# Designing a minibinder for a YgiT-type zinc finger protein

The target, a YgiT-type zinc finger protein from Paenibacillus, poses a problem in mixed chemistry. Its site combines an exposed strand edge, a helix bearing both greasy and acidic side chains, and a cysteine-containing loop. A binder must cover the nonpolar surface while satisfying the polar groups beside it.

Target sequence: MNEADKQELINLCLRLPCSECGKHEYEYAELDKVETINGKQITIPNVPMIRCKHCNAEGYPSFTYDYIDEYKANISH

Starting 93-residue binder: PSASELQALLNRALERVKRELGVPPFVRVRVRVEDEGNKLRIVIEIESNKLRLPMGHIVRKSKDAFRIASRQREILRQLLPFYLRLEERRRLQ

In silico complex, binder last:
Amino acid sequence: MNEADKQELINLCLRLPCSECGKHEYEYAELDKVETINGKQITIPNVPMIRCKHCNAEGYPSFTYDYIDEYKANISH
Amino acid sequence: PSASELQALLNRALERVKRELGVPPFVRVRVRVEDEGNKLRIVIEIESNKLRLPMGHIVRKSKDAFRIASRQREILRQLLPFYLRLEERRRLQ
């Protein structure tokens, strides 16, 4: 997915109503995300996401999963 | 509802949206729901042999399943046209 496609997807996501509260308050952000793997917590830095300003609900566009998979692969070495 | 029951409900609901939009049968739509303690992770996956496009979000447990399904249907209605444009470009390369 090229950068123009990523931006188009972000813009699409920002037009959605929040999955929790229904308000149109999503923002794009790059935030640390804590994940639990086999009972161990890891912190993945600068994760691309959308986040509702009203209720802090998070959504993850497709390229976020590639980023997370890459990060996890690098720390497994 | 359990994560498994919600997953079954969402898969049925989203398959109906796929059919309503006339999406080709070689494009698959699936939903995974994962229990993460006090929250659920919901991931919509749209896929062909050329392109896979996941979209996920975290929701609080004990939510009205029909309201969750309504939100997921809206997400899919927006994602499918975008997916089809990207997939067509991949097929033409």
């Amino acid at each position: 997915m090229n950068e123009a496609d990523k931006q188009e997807l972000i813009n699409l996501c920002l037009r959605l109503p929040c999955s929790e509260c229904g308000k149109h308050e999503y923002e794009y952000a790059e935030l640390d995300k804590v994940e639990t793997i086999n009972g161990k917590q890891i912190t993945i830095p600068n994760v691309p996401m959308i986040r509702c300003k009203h209720c802090n609900a998070e959504g993850y566009p497709s390229f976020t999963y590639d980023y997370i998979d890459e990060y996890k692969a690098n720390i497994s070495h | 509802p359990s994560a498994s029951e919600l997953q079954a409900l969402l898969n049925r609901a989203l398959e109906r949206v796929k059919r309503e939009l006339g999406v080709p049968p070689f494009v698959r739509v699936r939903v995974r729901v994962e229990d993460e303690g006090n929250k659920l992770r919901i991931v919509i996956e749209i896929e062909s042999n050329k392109l896979r496009l996941p979209m996920g979000h975290i929701v609080r447990k004990s939510k009205d399943a029909f309201r969750i399904a309504s939100r997921q249907r809206e997400i899919l209605r927006q994602l499918l046209p975008f997916y089809l444009r990207l997939e067509e470009r991949r097929r033409l390369q």

The starting design meets the site with its third strand and second helix. All structures and outcomes here are computed predictions, untested by experiment. Each trial edits the parent, meaning the best binder so far.

## Trial 1: Position 56

With G to P at position 56, in the third strand, the modelled interface deteriorates. The glycine pairs backbone to backbone with target Y60 and also hydrogen-bonds to target Y65. Proline loses both bonds, and binder P54 loses its pairing with target S62. Lacking an amide hydrogen, proline probably interrupts the shared sheet. The parent stays.

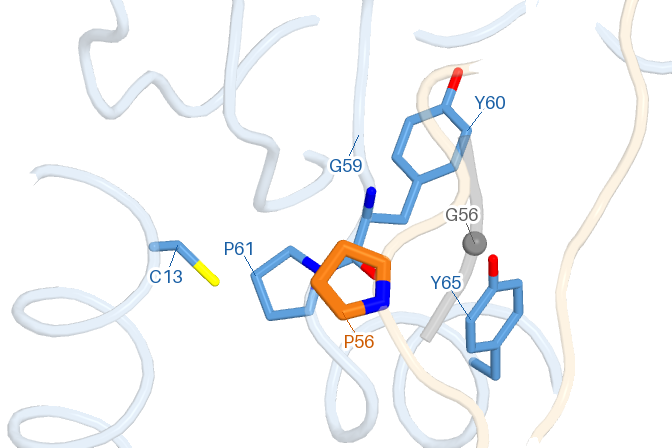
G to P at position 56 near target G59, Y60 and Y65, with the old side chain gray, the new one orange and target residues blue. Each close-up shows one of several predicted models, with close polar atoms joined by dashes; the text follows the consensus of the predictions, so the two can differ.

## Trial 2: Position 56

With G to V at position 56, the modelled interface improves. Valine keeps the backbone pairing with target Y60 and trades the hydrogen bond to target Y65 for side-chain contact with both tyrosines. A strand-friendly residue that preserves the pairing plausibly suits this spot, although binder K63 and R71 also gain contacts. V56 is carried forward.

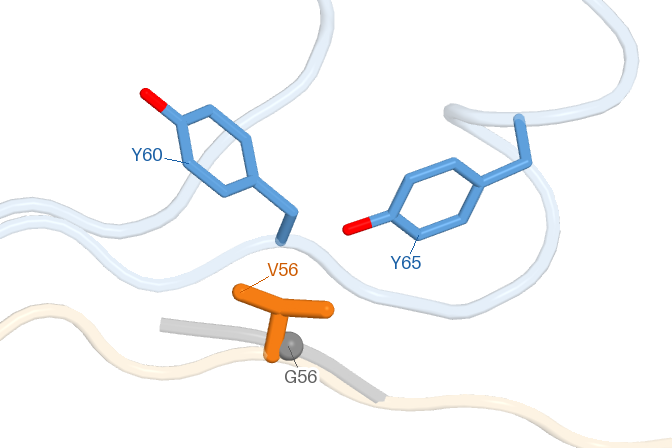
G to V at position 56, with target Y60 and Y65.

## Trial 3: Positions 58 and 60

Combining I to Y at position 58 with R to L at position 60 makes the modelled interface deteriorate. Tyrosine reaches target I50 and G59 but gives up the isoleucine's backbone pairing with target E58. Leucine touches target S19 and E20, without the arginine's hydrogen bond and salt bridge to E20. Either loss along the strand could be responsible, and neither edit is kept.

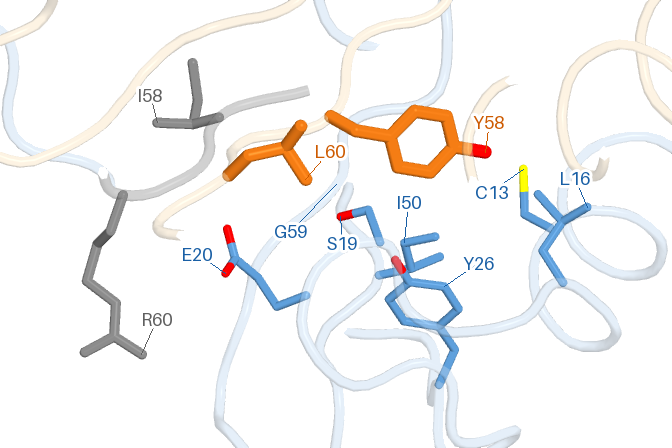
I to Y at position 58 and R to L at position 60 near target E20, I50 and G59, with the old binder laid onto the new pose.

## Trial 4: Position 79

After L to P at position 79, the modelled interface deteriorates sharply. The leucine only grazes target L9 and L12, yet the variant cannot be placed reliably on the target. Proline likely disrupts the second helix, which presents many contacting residues. The parent is retained.

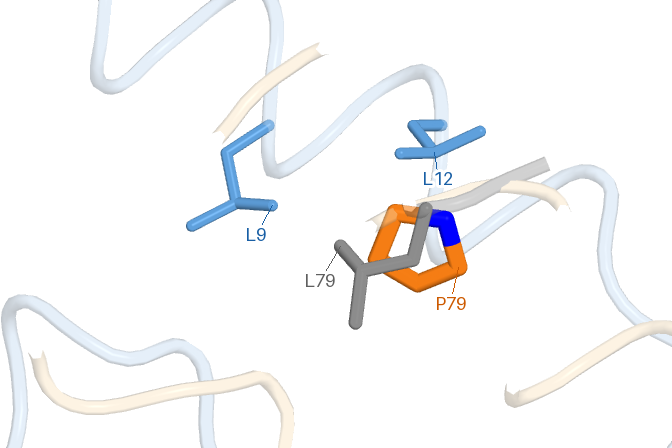
L to P at position 79, with target L9 and L12.

## Trial 5: Positions 36 and 71

The modelled interface improves with E to D at position 36 and R to N at position 71. Position 36, in the first strand, has no consistent target contact either way. In the second helix, R71 spreads over the target loop and hydrogen-bonds to the backbone of S19 and E20. The shorter asparagine bonds to the backbone of target C18 and S19, while binder I75 gains contact with target P17 and S19. A closer fit to the loop is plausible, but neither edit is tested alone. Both enter the parent.

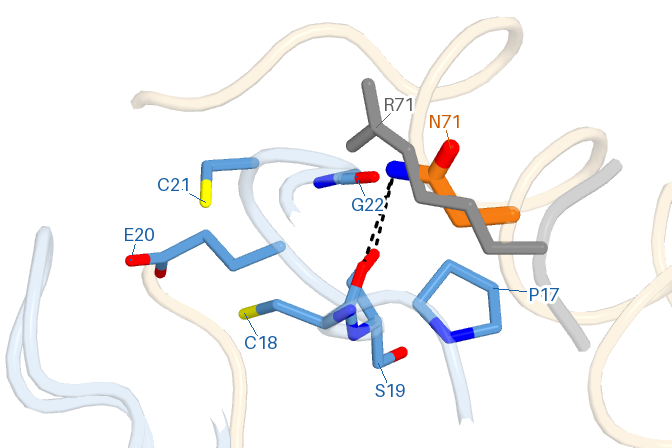
R to N at position 71, with the target loop from P17 to G22.

## Trial 6: Position 71

Changing N to D at position 71 makes the modelled interface deteriorate severely. The bonds to target C18 and S19 give way to a complex with no dependable arrangement. Aspartate matches asparagine in size but, unlike asparagine or arginine, cannot donate a side-chain hydrogen bond. Its charge may also be unwelcome near backbone carbonyls and target E20. N71 stays.

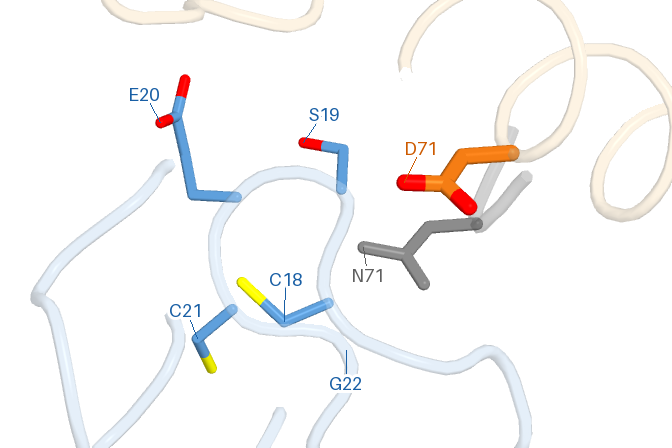
N to D at position 71, with target C18, S19 and E20.

## Trial 7: Positions 60 and 63

With R to N at position 60 and K to H at position 63, the modelled interface is essentially unchanged. Asparagine loses the salt bridge to target E20 but keeps a backbone hydrogen bond. Histidine, in the adjoining binder loop, retains the lysine's contact with E20 and adds a hydrogen bond. The salt bridge seems dispensable in this combination. Neither edit is adopted.

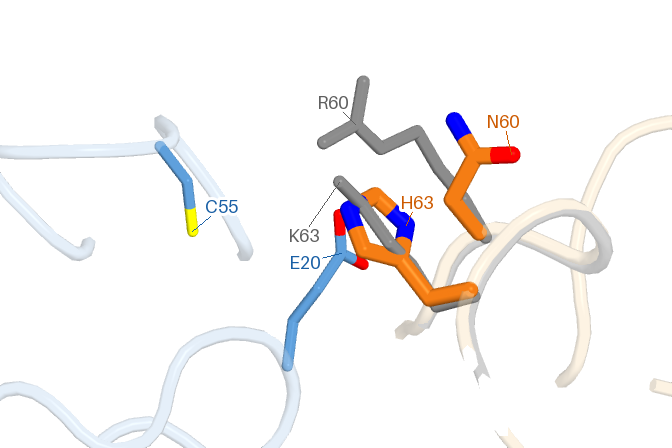
R to N at position 60 and K to H at position 63, with target E20 and C55.

## Trial 8: Position 63

The edit K to N at position 63 leaves the modelled interface about the same. Lysine rests against target E20, and asparagine adds hydrogen bonds to both its side chain and backbone. These may merely replace bonds to water, which would explain the lack of gain. The parent keeps K63.

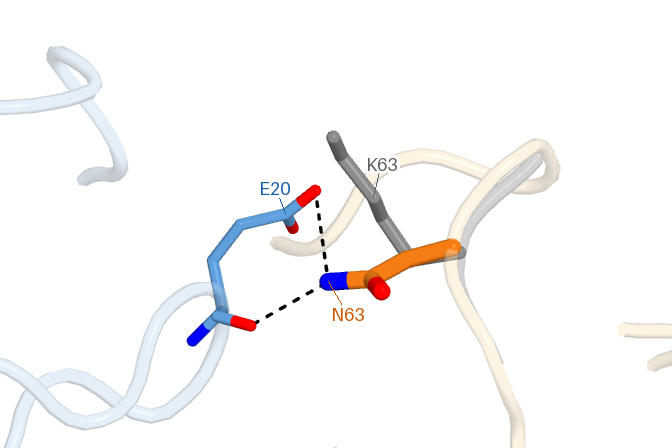
K to N at position 63, with target E20.

## Trial 9: Position 57

When the edit is H to F at position 57, the modelled interface improves. Histidine in this strand position touches target S19, whereas phenylalanine also reaches target L16 and Y26. The nonpolar ring probably covers this hydrophobic patch better, with no ring nitrogens needing partners. F57 joins the parent.

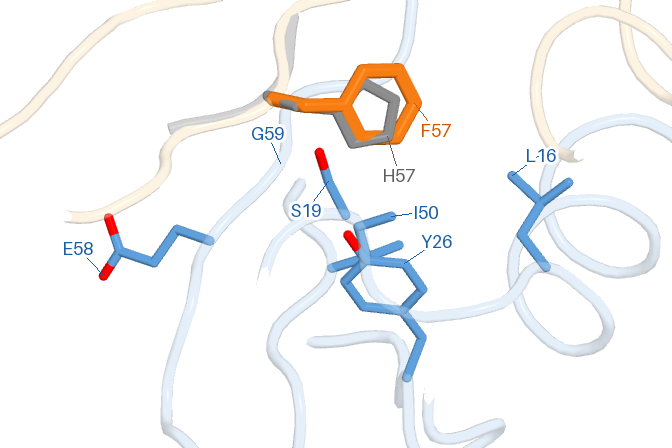
H to F at position 57, with target L16, S19 and Y26.

## Trial 10: Positions 53 and 75

With L to Y at position 53 and I to F at position 75, the modelled interface deteriorates greatly. On the strand, tyrosine keeps contact with target S62 and adds M1. On the helix, phenylalanine keeps target L16 but leaves P17 and S19 for C13, Y26 and I50, while binder F57 loses L16. The two phenylalanines may compete for space, though the tyrosine could also be responsible. Both edits are dropped.

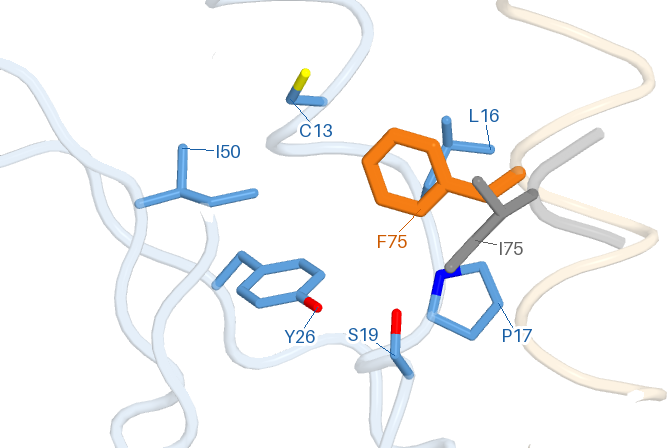
I to F at position 75, with target C13, L16, P17, S19, Y26 and I50.

## Trial 11: Positions 82 and 89

The modelled interface deteriorates markedly with F to I at position 82 and R to Y at position 89. In the parent's second helix, F82 covers target E8, L9 and L12, and R89 forms salt bridges with target D5 and E8. The variant has no trustworthy placement. Shrinking a hydrophobic contact while removing a complementary charge may loosen this end of the helix. The parent stands.

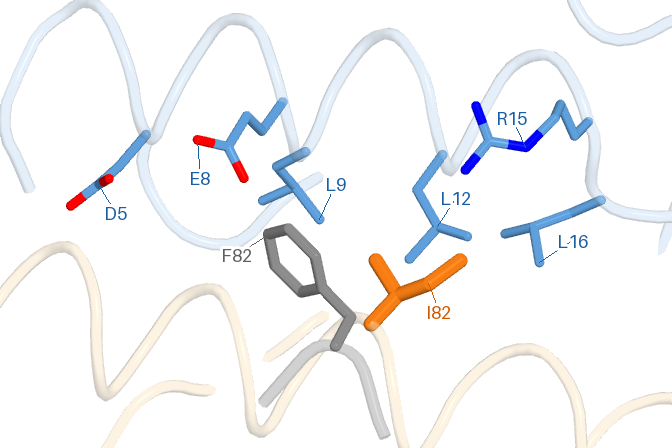
F to I at position 82 near target E8, L9 and L12, with the variant laid onto the earlier design's pose.

## Trial 12: Positions 56 and 66

Making V to G at position 56 alongside F to Y at position 66 leaves the modelled interface roughly level. Glycine gives up side-chain contact with target Y60 and Y65, but keeps the pairing with Y60 and regains its hydrogen bond to Y65. Helix position 66 has no lasting target contact as either residue. The contacts do not explain why valine's earlier advantage is absent, so it may depend on context. The parent is unchanged.

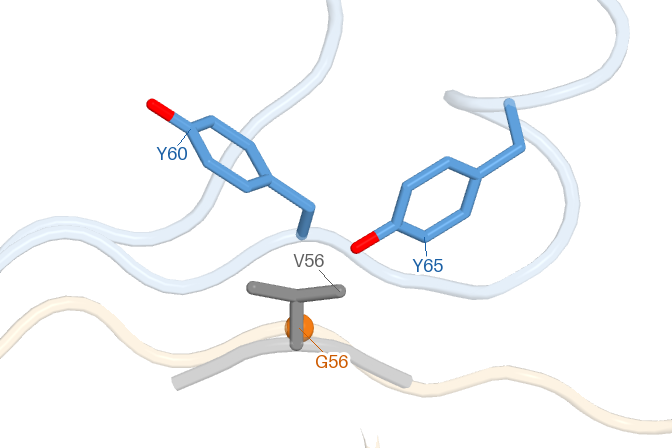
V to G at position 56, with target Y60 and Y65.

## Trial 13: Position 58

With I to T at position 58, the modelled interface holds steady. Threonine loses contact with target Y60, but preserves the pairing with target E58 and adds a hydrogen bond to that backbone. Both residues are beta-branched, so strand geometry may matter more here than hydrophobicity. I58 remains.

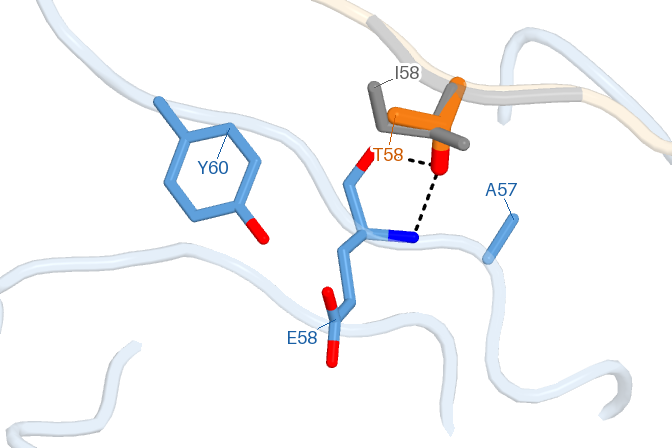
I to T at position 58, with target A57, E58 and Y60.

## Trial 14: Position 82

On its own, F to I at position 82 makes the modelled interface deteriorate. Isoleucine still touches target E8 and L12 but no longer L9, suggesting that the ring's reach matters. The decline is smaller than in trial 11, implying that R to Y at position 89 adds harm in that combination. F82 is retained.

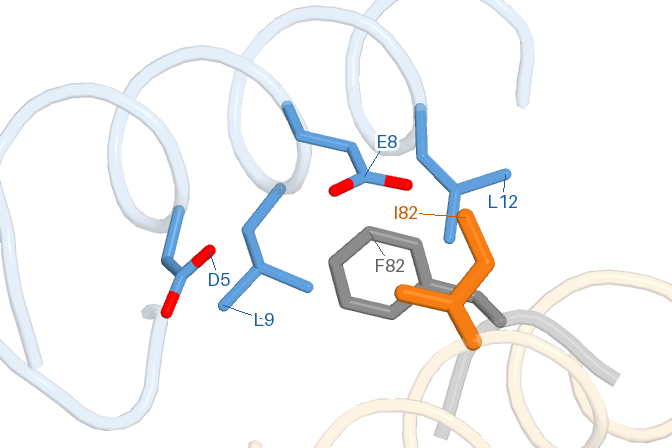
F to I at position 82, with target E8, L9 and L12.

## Trial 15: Positions 34 and 78

After E to R at position 34 and Q to E at position 78, the modelled interface shows no clear change. Neither residue at position 34, in the first strand, regularly meets the target. On the helix, glutamate touches target L16 as glutamine does, while binder E74 loses target P17. Both charge changes appear tolerated together, but neither is kept.

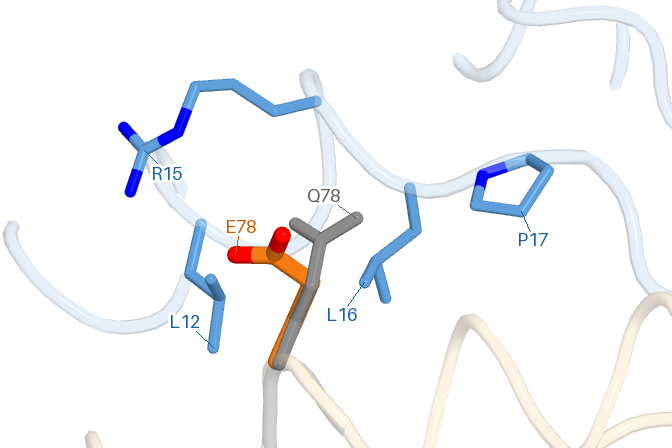
Q to E at position 78, with target L12, R15, L16 and P17.

## Trial 16: Position 78

With Q to M at position 78, the modelled interface stays much as it is. Methionine extends the glutamine's contact with target L16 to L12 and R15. The wider contact brings no evident benefit, perhaps because the position is partly exposed. Q78 stays.

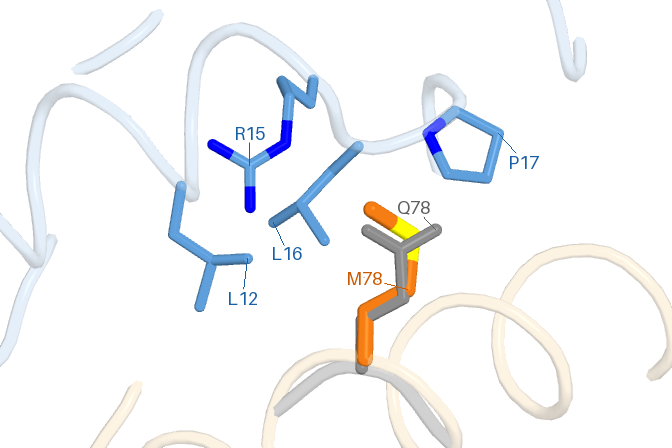
Q to M at position 78, with target L12, R15 and L16.

## What this target wants from a binder

The best design comes from trial 9 and carries D36, V56, F57 and N71. Its modelled interface is much improved over the start and is predicted with confidence.

Final sequence: PSASELQALLNRALERVKRELGVPPFVRVRVRVEDDGNKLRIVIEIESNKLRLPMVFIVRKSKDAFRIASNQREILRQLLPFYLRLEERRRLQ

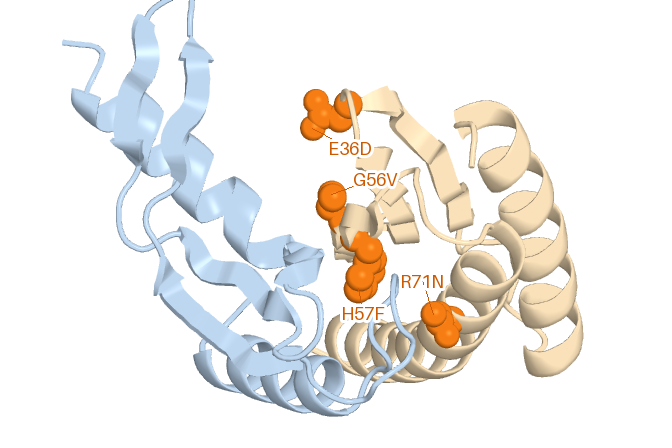
The whole final complex, with the target pale blue, the binder pale orange and side chains that differ from the start as orange spheres.

The predictions favor an unbroken strand pairing, with binder positions 54, 56 and 58 bonded to target S62, Y60 and E58. Valine suits position 56, although glycine can serve, and position 58 accepts isoleucine or threonine. Between them, binder F57 supplies a nonpolar ring for target L16 and Y26.

Along the binder helix, they favor a hydrogen-bond donor such as N71 at the target loop, a compact hydrophobic I75 beside it, aromatic F82 against target L9 and L12, and positive R89 facing target D5 and E8. The evidence for I75 and R89 comes from paired edits. Binder positions 63 and 78 are more permissive, and extra contacts there bring no predicted gain.

The predictions argue against proline in the pairing strand or contacting helix, aspartate at position 71 and isoleucine in place of the ring at position 82. They also disfavor aromatics introduced together at 53 and 75, and Y58 combined with L60.